Q: A tyrosine on a target helix sits among the antibody's heavy-chain loops. What protein does it belong to?

A: A TIR domain-containing protein from an unclassified Clostridium. All structures and binding outcomes here are computed, and none has been tested experimentally.

Q: These are the sequences, numbered sequentially along each chain.

Target: MIDIFLSYSSYDKFNINIMDDNLSPLSSKYNIWYYDQNSKITMEEVLEKLNYTDLFILVVSNYSLNSKYVQKEIDHAIQLTKEGQIRGLYSILIDKSIDISSDDRLPNYLKEKIFSVNSSVEISKIIEWIARDY

Starting antibody Fv: VH: QVQLVQSGAEVKKPGASVKVSCKASGYTFLDLVIHWVRQAPGQRLEWMGWITANNGGTKYSQKFQGRVTITRDTSASTAYMELSSLRSEDTAVYYCAGHTSLEPLEHTFAYWGQGTLVTVSS VL: DIQMTQSPSTLSASVGDRVTITCRASQSIDDDLAWYQQKPGKAPKLLIYDASTLYSGVPSRFSGSGSGTEFTLTISSLQPDDFATYYCQQGHSEPFTFGQGTKVEIK

A model of the two together, with the target as the first chain:
């Protein structure tokens, strides 16, 4: 079963029930992990999850790109990709005002495989599309 | 600079509701995160919830879940907090507070409204 | 909920004194700690975020340190404008919680 790390800002969660409902059907096929602000885990524990991750998927917005936690997750995921642990790095753009190709907050590693969505419902479909190849 | 201006003081009876407004200026409203925080007399500050202005997404403190509703009107650059089923212990100064989406200040309150006193008395 | 405990509750100091206020979290909050100053009848004002980062426009006599569960706000040379109540706040885990405050008084 493939391990997916979904990196996102809690500010981009429009309704926790909608996101959880859309991701729940995938849990029988994939281990999808994402940080929950109600949890009390440390950044060290979050980075430890990345050590067992096959796919790193970033939900891209101004909130996530300016998040200190998301940036630490990105840096660690890139390091693990260079070491051969993480098998894929993907970006899902949810804020179309961002020109990803010119945005210096996003490392080049995460500019190579970009998907754009119009609503949060589409995120789970993109995750399934990505994971199909692994 | 972001400025947050709140509606005036309110006096309510137990069981009523109150709706406090928070008008933003000096920055693009859609790029703001607005939190609501209250302070009862002689008590510590207490977080109630937040709204992102761009998409209207909300999160509520579990303590206030079911009694608090946070909304916004993008055309008026205004956020609202409504608290229902008021009790005497809800007497407090209510603040809107927040930060821009471009600041690395998640869950930190850089900008504050002037506060709105809500008095609940029988 | 993560409880935030400040000490002391009240502190008397003179202009020019070095003032130290501590904040303890009931469990680790990494560096997700902010410090605020509040004067009577006014909204709080952000001083420090991420435990040690000075917010824009805040005088350099304010500094913060700590991580995990123990945090310190220091005012290196107290000025007349610094007599106020100070609050710490964790932004690590919902609900985001505040300390009970430390009142810095002139004497």
């Amino acid at each position: 079963m493939i391990d997916i790390f979904l990196s996102y800002s809690s500010y981009d969660k429009f309704n926790i029930n909608i996101m959880d409902d859309n991701l729940s059907p995938l849990s029988s096929k994939y281990n999808i992990w994402y940080y929950d602000q109600n949890s009390k885990i440390t950044m060290e524990e979050v980075l430890e999850k990345l050590n067992y991750t096959d796919l790193f998927i970033l939900v891209v917005s101004n909130y996530s790109l300016n998040s200190k936690y998301v940036q630490k997750e990105i840096d660690h995921a890139i390091q693990l990709t260079k070491e051969g642990q993480i098998r894929g790095l993907y970006s899902i753009l949810i804020d179309k005002s961002i020109d990803i190709s010119s945005d210096d907050r996003l490392p080049n590693y995460l500019k190579e495989k970009i998907f754009s969505v119009n609503s949060s419902v589409e995120i789970s479909k993109i995750i399934e599309w990505i994971a199909r190849d692994y | 600079q972001v400025q947050l201006v709140q509606s005036g003081a309110e006096v309510k009876k137990p069981g009523a509701s109150v709706k406090v407004s928070c008008k933003a200026s000096g920055y693009t409203f859609l790029d703001l995160v607005i939190h609501w925080v209250r302070q009862a007399p002689g008590q510590r500050l207490e977080w109630m919830g937040w709204i992102t202005a761009n998409n209207g997404g909300t999160k509520y403190s579990q303590k206030f879940q079911g009694r608090v509703t946070i909304t916004r009107d993008t055309s008026a650059s205004t956020a609202y907090m409504e608290l229902s089923s008021l009790r005497s212990e809800d007497t407090a100064v209510y603040y809107c507070a927040g930060h821009t989406s471009l600041e690395p200040l998640e869950h930190t309150f850089a900008y504050w409204g002037q506060g709105t006193l809500v008095t609940v008395s029988s | 909920d993560i409880q935030m405990t400040q000490s002391p509750s009240t502190l008397s100091a003179s202009v020019g004194d070095r003032v130290t206020i501590t904040c303890r979290a009931s469990q680790s909050i990494d560096d997700d700690l902010a410090w605020y100053q509040q004067k009577p009848g006014k909204a709080p004002k952000l001083l420090i975020y991420d435990a040690s980062t000075l917010y824009s426009g805040v005088p350099s006599r304010f500094s913060g340190s700590g991580s995990g569960t123990e945090f310190t706000l220091t005012i290196s040379s107290l000025q007349p404008d610094d007599f106020a109540t100070y609050y710490c706040q964790q932004g690590h885990s919902e609900p985001f919680t505040f300390g009970q405050g430390t009142k810095v008084e002139i004497k």

What is the verdict on heavy H99L+H107N: tighter, looser or the same in the prediction?

A: Predicted binding is about the same. In CDR-H3, heavy L99 still rests against that tyrosine, target Y11, but cannot hydrogen-bond to it as histidine does. Heavy N107 adds a side-chain bond to Y11, perhaps compensating.

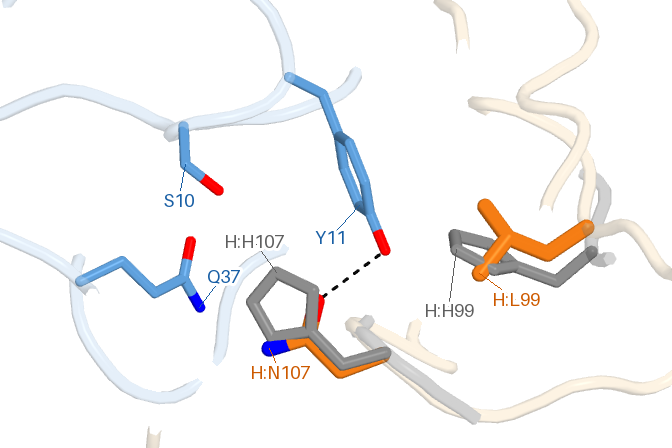
Heavy H99L+H107N near target Y11 and Q37, with old side chains gray, new ones orange and target residues blue. Only one of the repeated predictions is pictured each time, with dashes for its possible hydrogen bonds; the text goes by what most predictions agree on, which may be fewer bonds.

Q: How does heavy N54L+G57T change predicted affinity?

A: It falls. In CDR-H2, heavy position 54 only grazes target Y63 either way, while T57 meets target K13. Losing glycine's flexibility may strain the loop, but the contacts offer no clear cause.

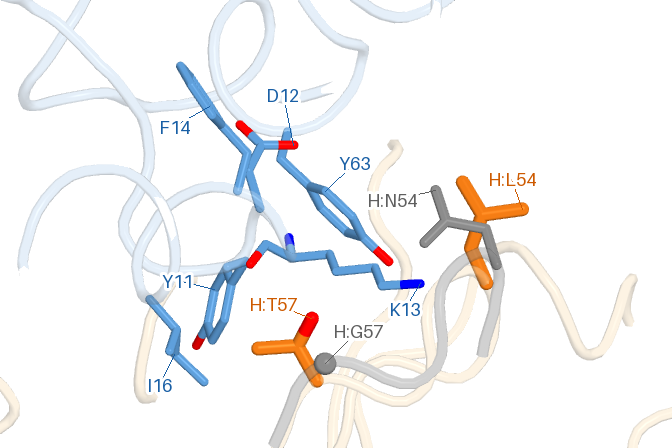
Heavy N54L+G57T near target K13, F14 and Y63.

Q: Would light S93L+E94Y be expected to raise or lower binding?

A: Lower it, most likely. Leucine cannot make serine's hydrogen bonds to the backbone of target Q37 and S39. Light Y94 bonds to Q37 but loses the backbone-to-backbone link, so CDR-L3 probably fits this target loop less closely.

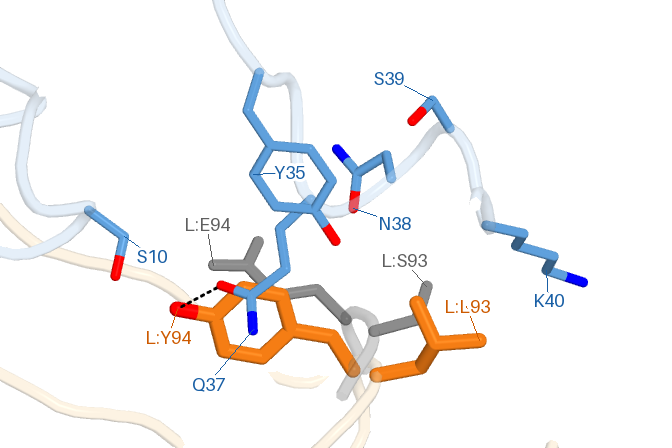
Light S93L+E94Y beside target Q37, N38 and S39.

Q: Would heavy E106Q be an upgrade?

A: No, a predicted downgrade. Glutamine still lies against target Y11 and S67 but loses the hydrogen bonds to S67 and the K68 backbone. This spot seems to prefer a carboxylate, a stronger acceptor.

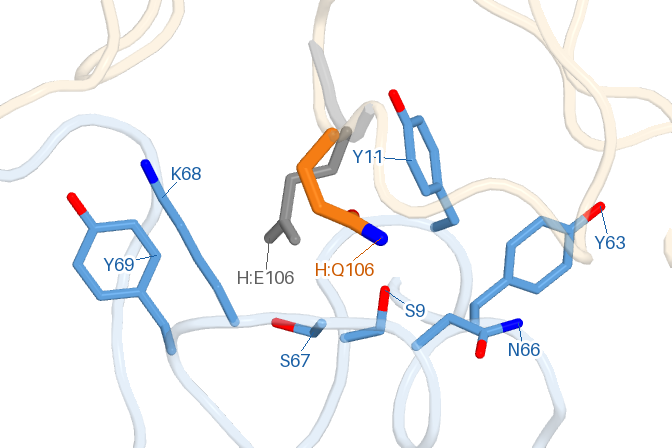
Heavy E106Q near target Y11, S67 and K68.

Q: Does heavy N55V+light D30F push computed affinity up or down?

A: Far down in the prediction, with no reliable docking arrangement. Originally, heavy N55 touches target F14, and light D30 in CDR-L1 bonds to the backbone of target M43. Both replacements remove polar groups, and either could be responsible.

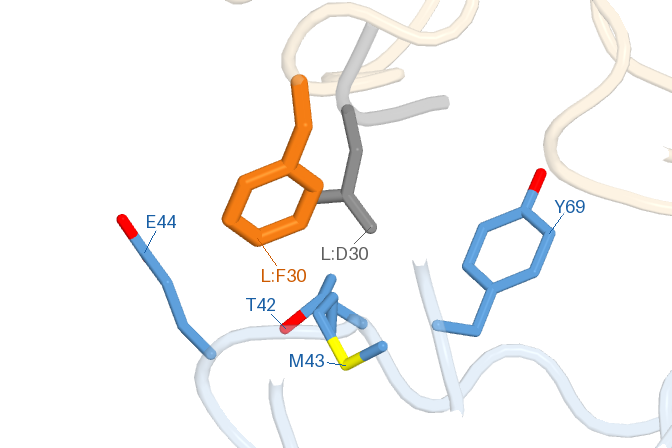
Light D30F near target T42 and M43.

Q: Would heavy N55D+H107N be expected to hurt binding?

A: No real effect is predicted. Aspartate, shaped like asparagine, keeps the contact with target F14. Heavy N107 again bonds to target Y11, while heavy E106 loses its bond to the target K68 backbone, possibly an even trade.

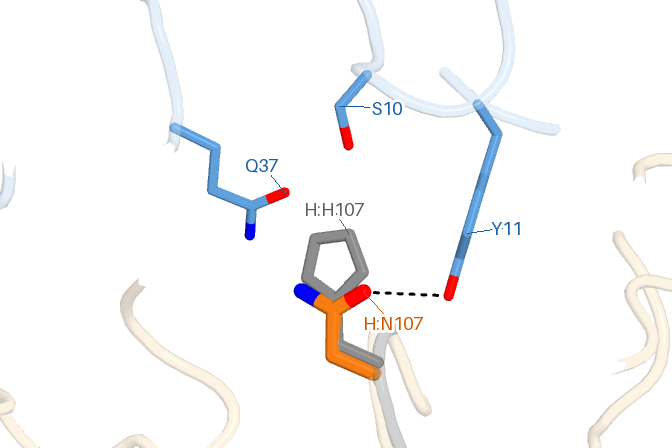
Heavy H107N near target Y11 and Q37.

Q: Is modelled binding tighter, looser or the same with heavy E106W+light H92W?

A: Looser, in the model. Light W92 keeps its hydrogen bonds and spreads over target I41, T42, M43 and Y69. But heavy W106, like glutamine, loses the bonds to target S67 and K68, and light D30 lets go of the M43 backbone. The added surface apparently cannot offset those losses.

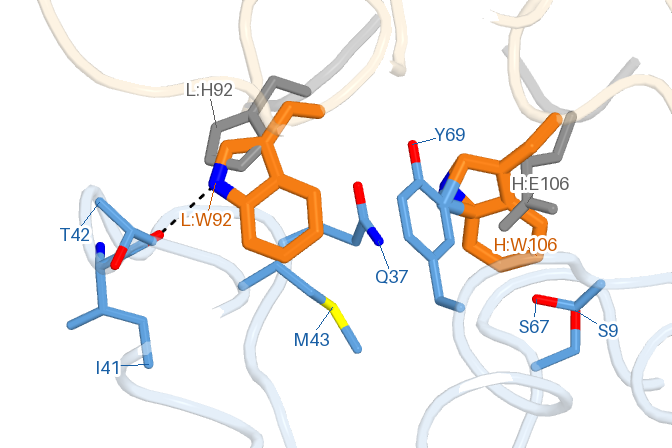
Heavy E106W+light H92W near target I41, M43, S67 and Y69.

Q: What happens to predicted affinity with heavy S101A+light E94A?

A: It rises, making this variant the best design so far. Heavy A101 stays against target Y63, though its backbone bond to N66 is lost. Light A94 keeps the backbone link to target Q37. Heavy T52 and N55 gain bonds to the target Y11 backbone, and heavy K59 reaches Q37. Smaller side chains may let the loops settle, though neither replacement can be credited alone.

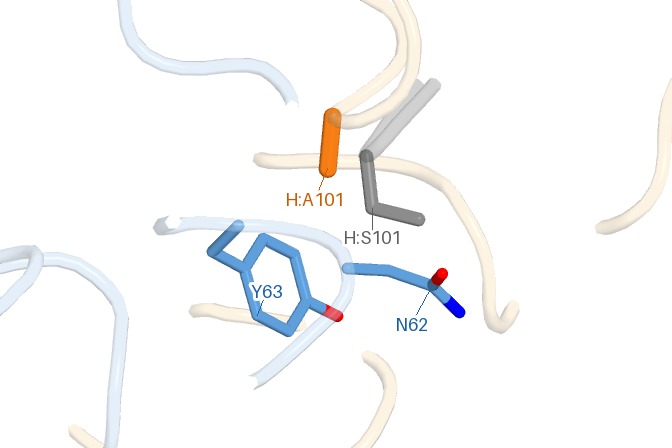
Heavy S101A near target N62 and Y63.

Q: Relative to that design, would heavy K59Y+light H92Y be predicted to raise or lower binding?

A: Neither, most likely, so both are left behind. Heavy Y59 reproduces lysine's contact with target Q37 and bond to N38. Light Y92 keeps the bond to the target I41 backbone and trades Y35 and K40 contacts for Y69.

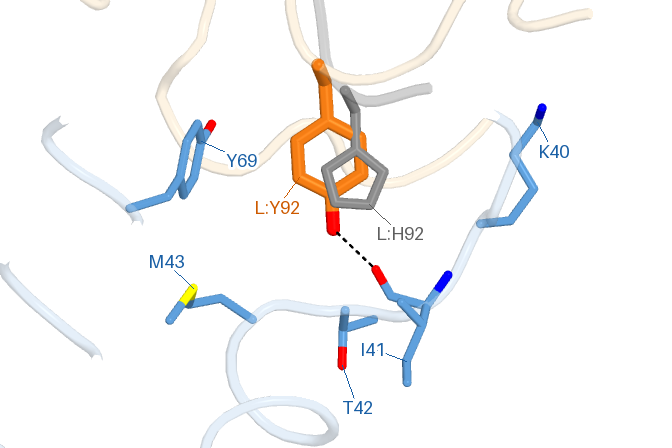
Light H92Y near target K40, I41 and Y69.

Q: Suppose light S93Y+F96M goes in. Is that an upgrade?

A: No, a severe predicted downgrade, with no trustworthy complex. In the best design so far, light S93 bonds to the backbone of target N38 and S39, while F96 just brushes Q37. Tyrosine may be too large for serine's place, though methionine could contribute.

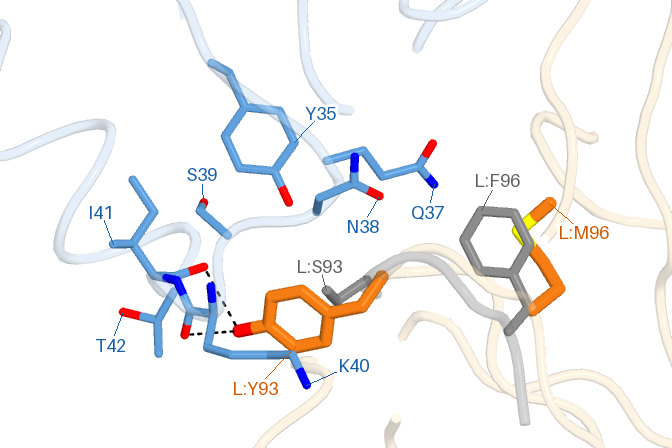
Light S93Y+F96M beside target Q37, N38 and S39.

Q: Up or down with heavy W50Y+light F96W?

A: Predicted affinity goes up, and both carry forward. Heavy Y50 gives up target S10 but stays against Y11 and Q37, adding a hydrogen bond to Q37. The larger light W96 now presses on Q37 too. Together they plausibly enclose that glutamine better.

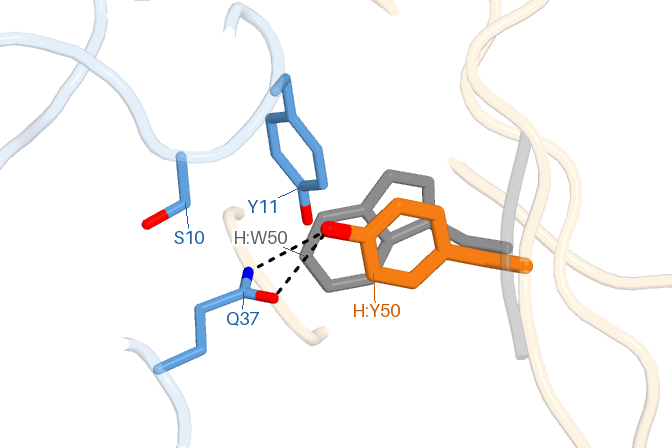
Heavy W50Y near target S10, Y11 and Q37.

Q: Would heavy T52Y+light A94R hurt?

A: Yes, it is predicted to hurt badly, leaving no dependable binding geometry. Heavy T52 sits against target Y63, and light A94 pairs with the target Q37 backbone. Either bulky replacement might crowd these close approaches.

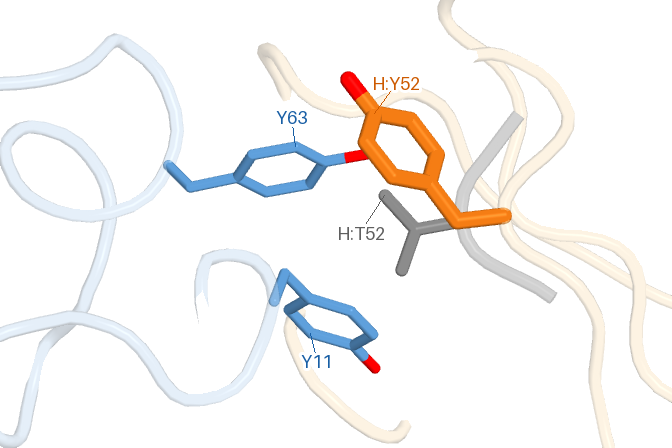
Heavy T52Y near target Y11 and Y63.

Q: And the verdict on heavy H99I?

A: Tighter, as modelled, and it is kept. Isoleucine loses histidine's bond to target Y11 and scarcely touches the ring, but heavy H35 and the heavy E106 backbone now bond to Y11. The benefit may be indirect. The earlier leucine variant gave no gain, though it had a different shape and different neighbours.

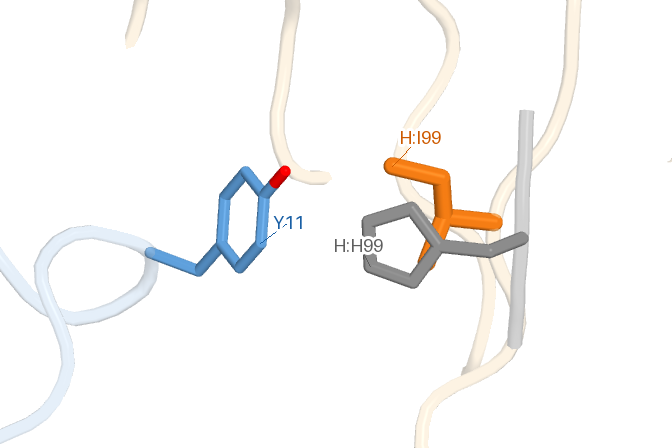
Heavy H99I beside target Y11.

Q: How does predicted affinity respond to heavy L32D+light S93N?

A: It falls sharply. Heavy position 32, in CDR-H1, hardly reaches target Y63 either way. Light N93 loses the bonds to the target N38 and S39 backbone and the contact with K40. Even a polar substitute seems to fit serine's place poorly, although the new charge at heavy 32 may also matter.

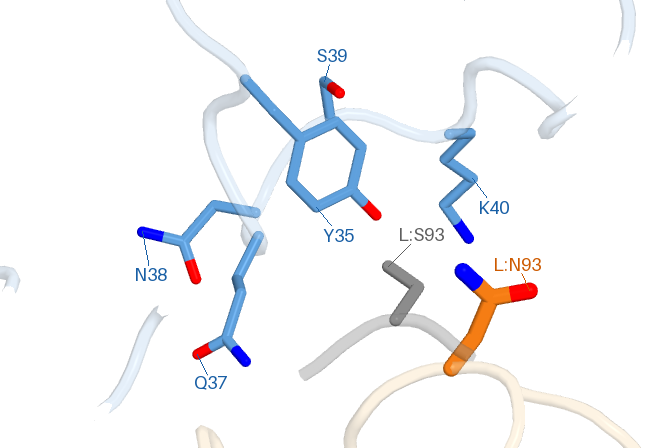
Light S93N near target Y35, N38, S39 and K40.

Q: Would heavy P104F+H107N be expected to raise or lower binding?

A: Raise it, most likely, and both stay. Proline only skims target N66, whereas phenylalanine nestles among Y11, Y63, N66 and S67, an aromatic ring joining a tyrosine-rich patch. Heavy N107 keeps a bond to Y11. Since H107N also appears in variants with no net change, the new ring is the likelier cause, but it is never tried alone.

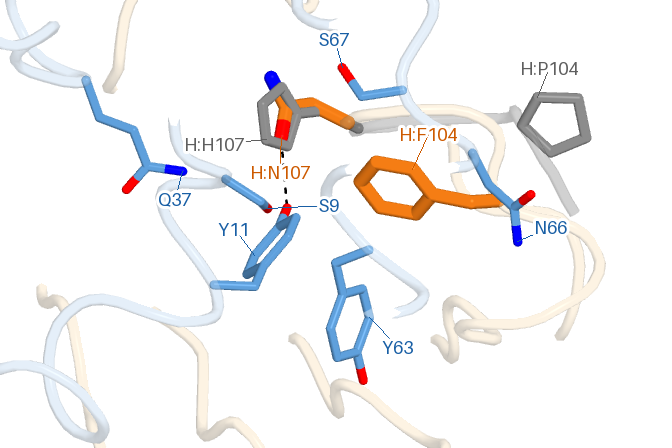
Heavy P104F+H107N near target Y11, Y63, N66 and S67.

Q: Which design is best overall?

A: That last variant, with heavy W50Y+H99I+S101A+P104F+H107N and light E94A+F96W. Its predicted binding is far better than the start's, and its interface is modelled with confidence.

Final sequence: VH: QVQLVQSGAEVKKPGASVKVSCKASGYTFLDLVIHWVRQAPGQRLEWMGYITANNGGTKYSQKFQGRVTITRDTSASTAYMELSSLRSEDTAVYYCAGITALEFLENTFAYWGQGTLVTVSS VL: DIQMTQSPSTLSASVGDRVTITCRASQSIDDDLAWYQQKPGKAPKLLIYDASTLYSGVPSRFSGSGSGTEFTLTISSLQPDDFATYYCQQGHSAPWTFGQGTKVEIK

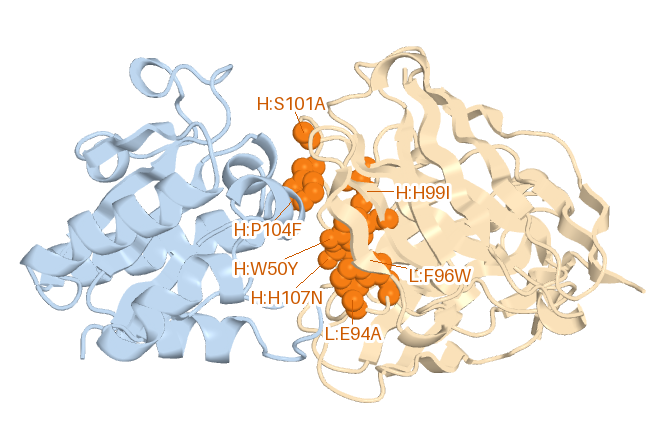
The final complex, with the target pale blue, the binder pale orange and changed side chains as orange spheres.

Q: What does this target want from a binder?

A: The predictions favor surrounding target Y11 with hydrogen-bond partners, heavy H35, T52, N55 and N107, and with aromatic rings at heavy 50 and 104. Isoleucine is preferred to histidine at heavy 99, and alanine suits heavy 101.

Around target K68 they favor acidic side chains. Heavy E106 bonds to its backbone and to S67, while light D31, D32 and D50, never varied, form salt bridges with it.

Along the target loop from Q37 to I41, they favor backbone hydrogen bonds from light H92, a small S93 and a compact A94, with heavy Y50 and light W96 flanking Q37.

Avoid removing the carboxylate at heavy 106 or enlarging light 93. On evidence from paired replacements only, be wary too of bulk at heavy 52 or light 94, and of hydrophobic residues at heavy 55 or light 30.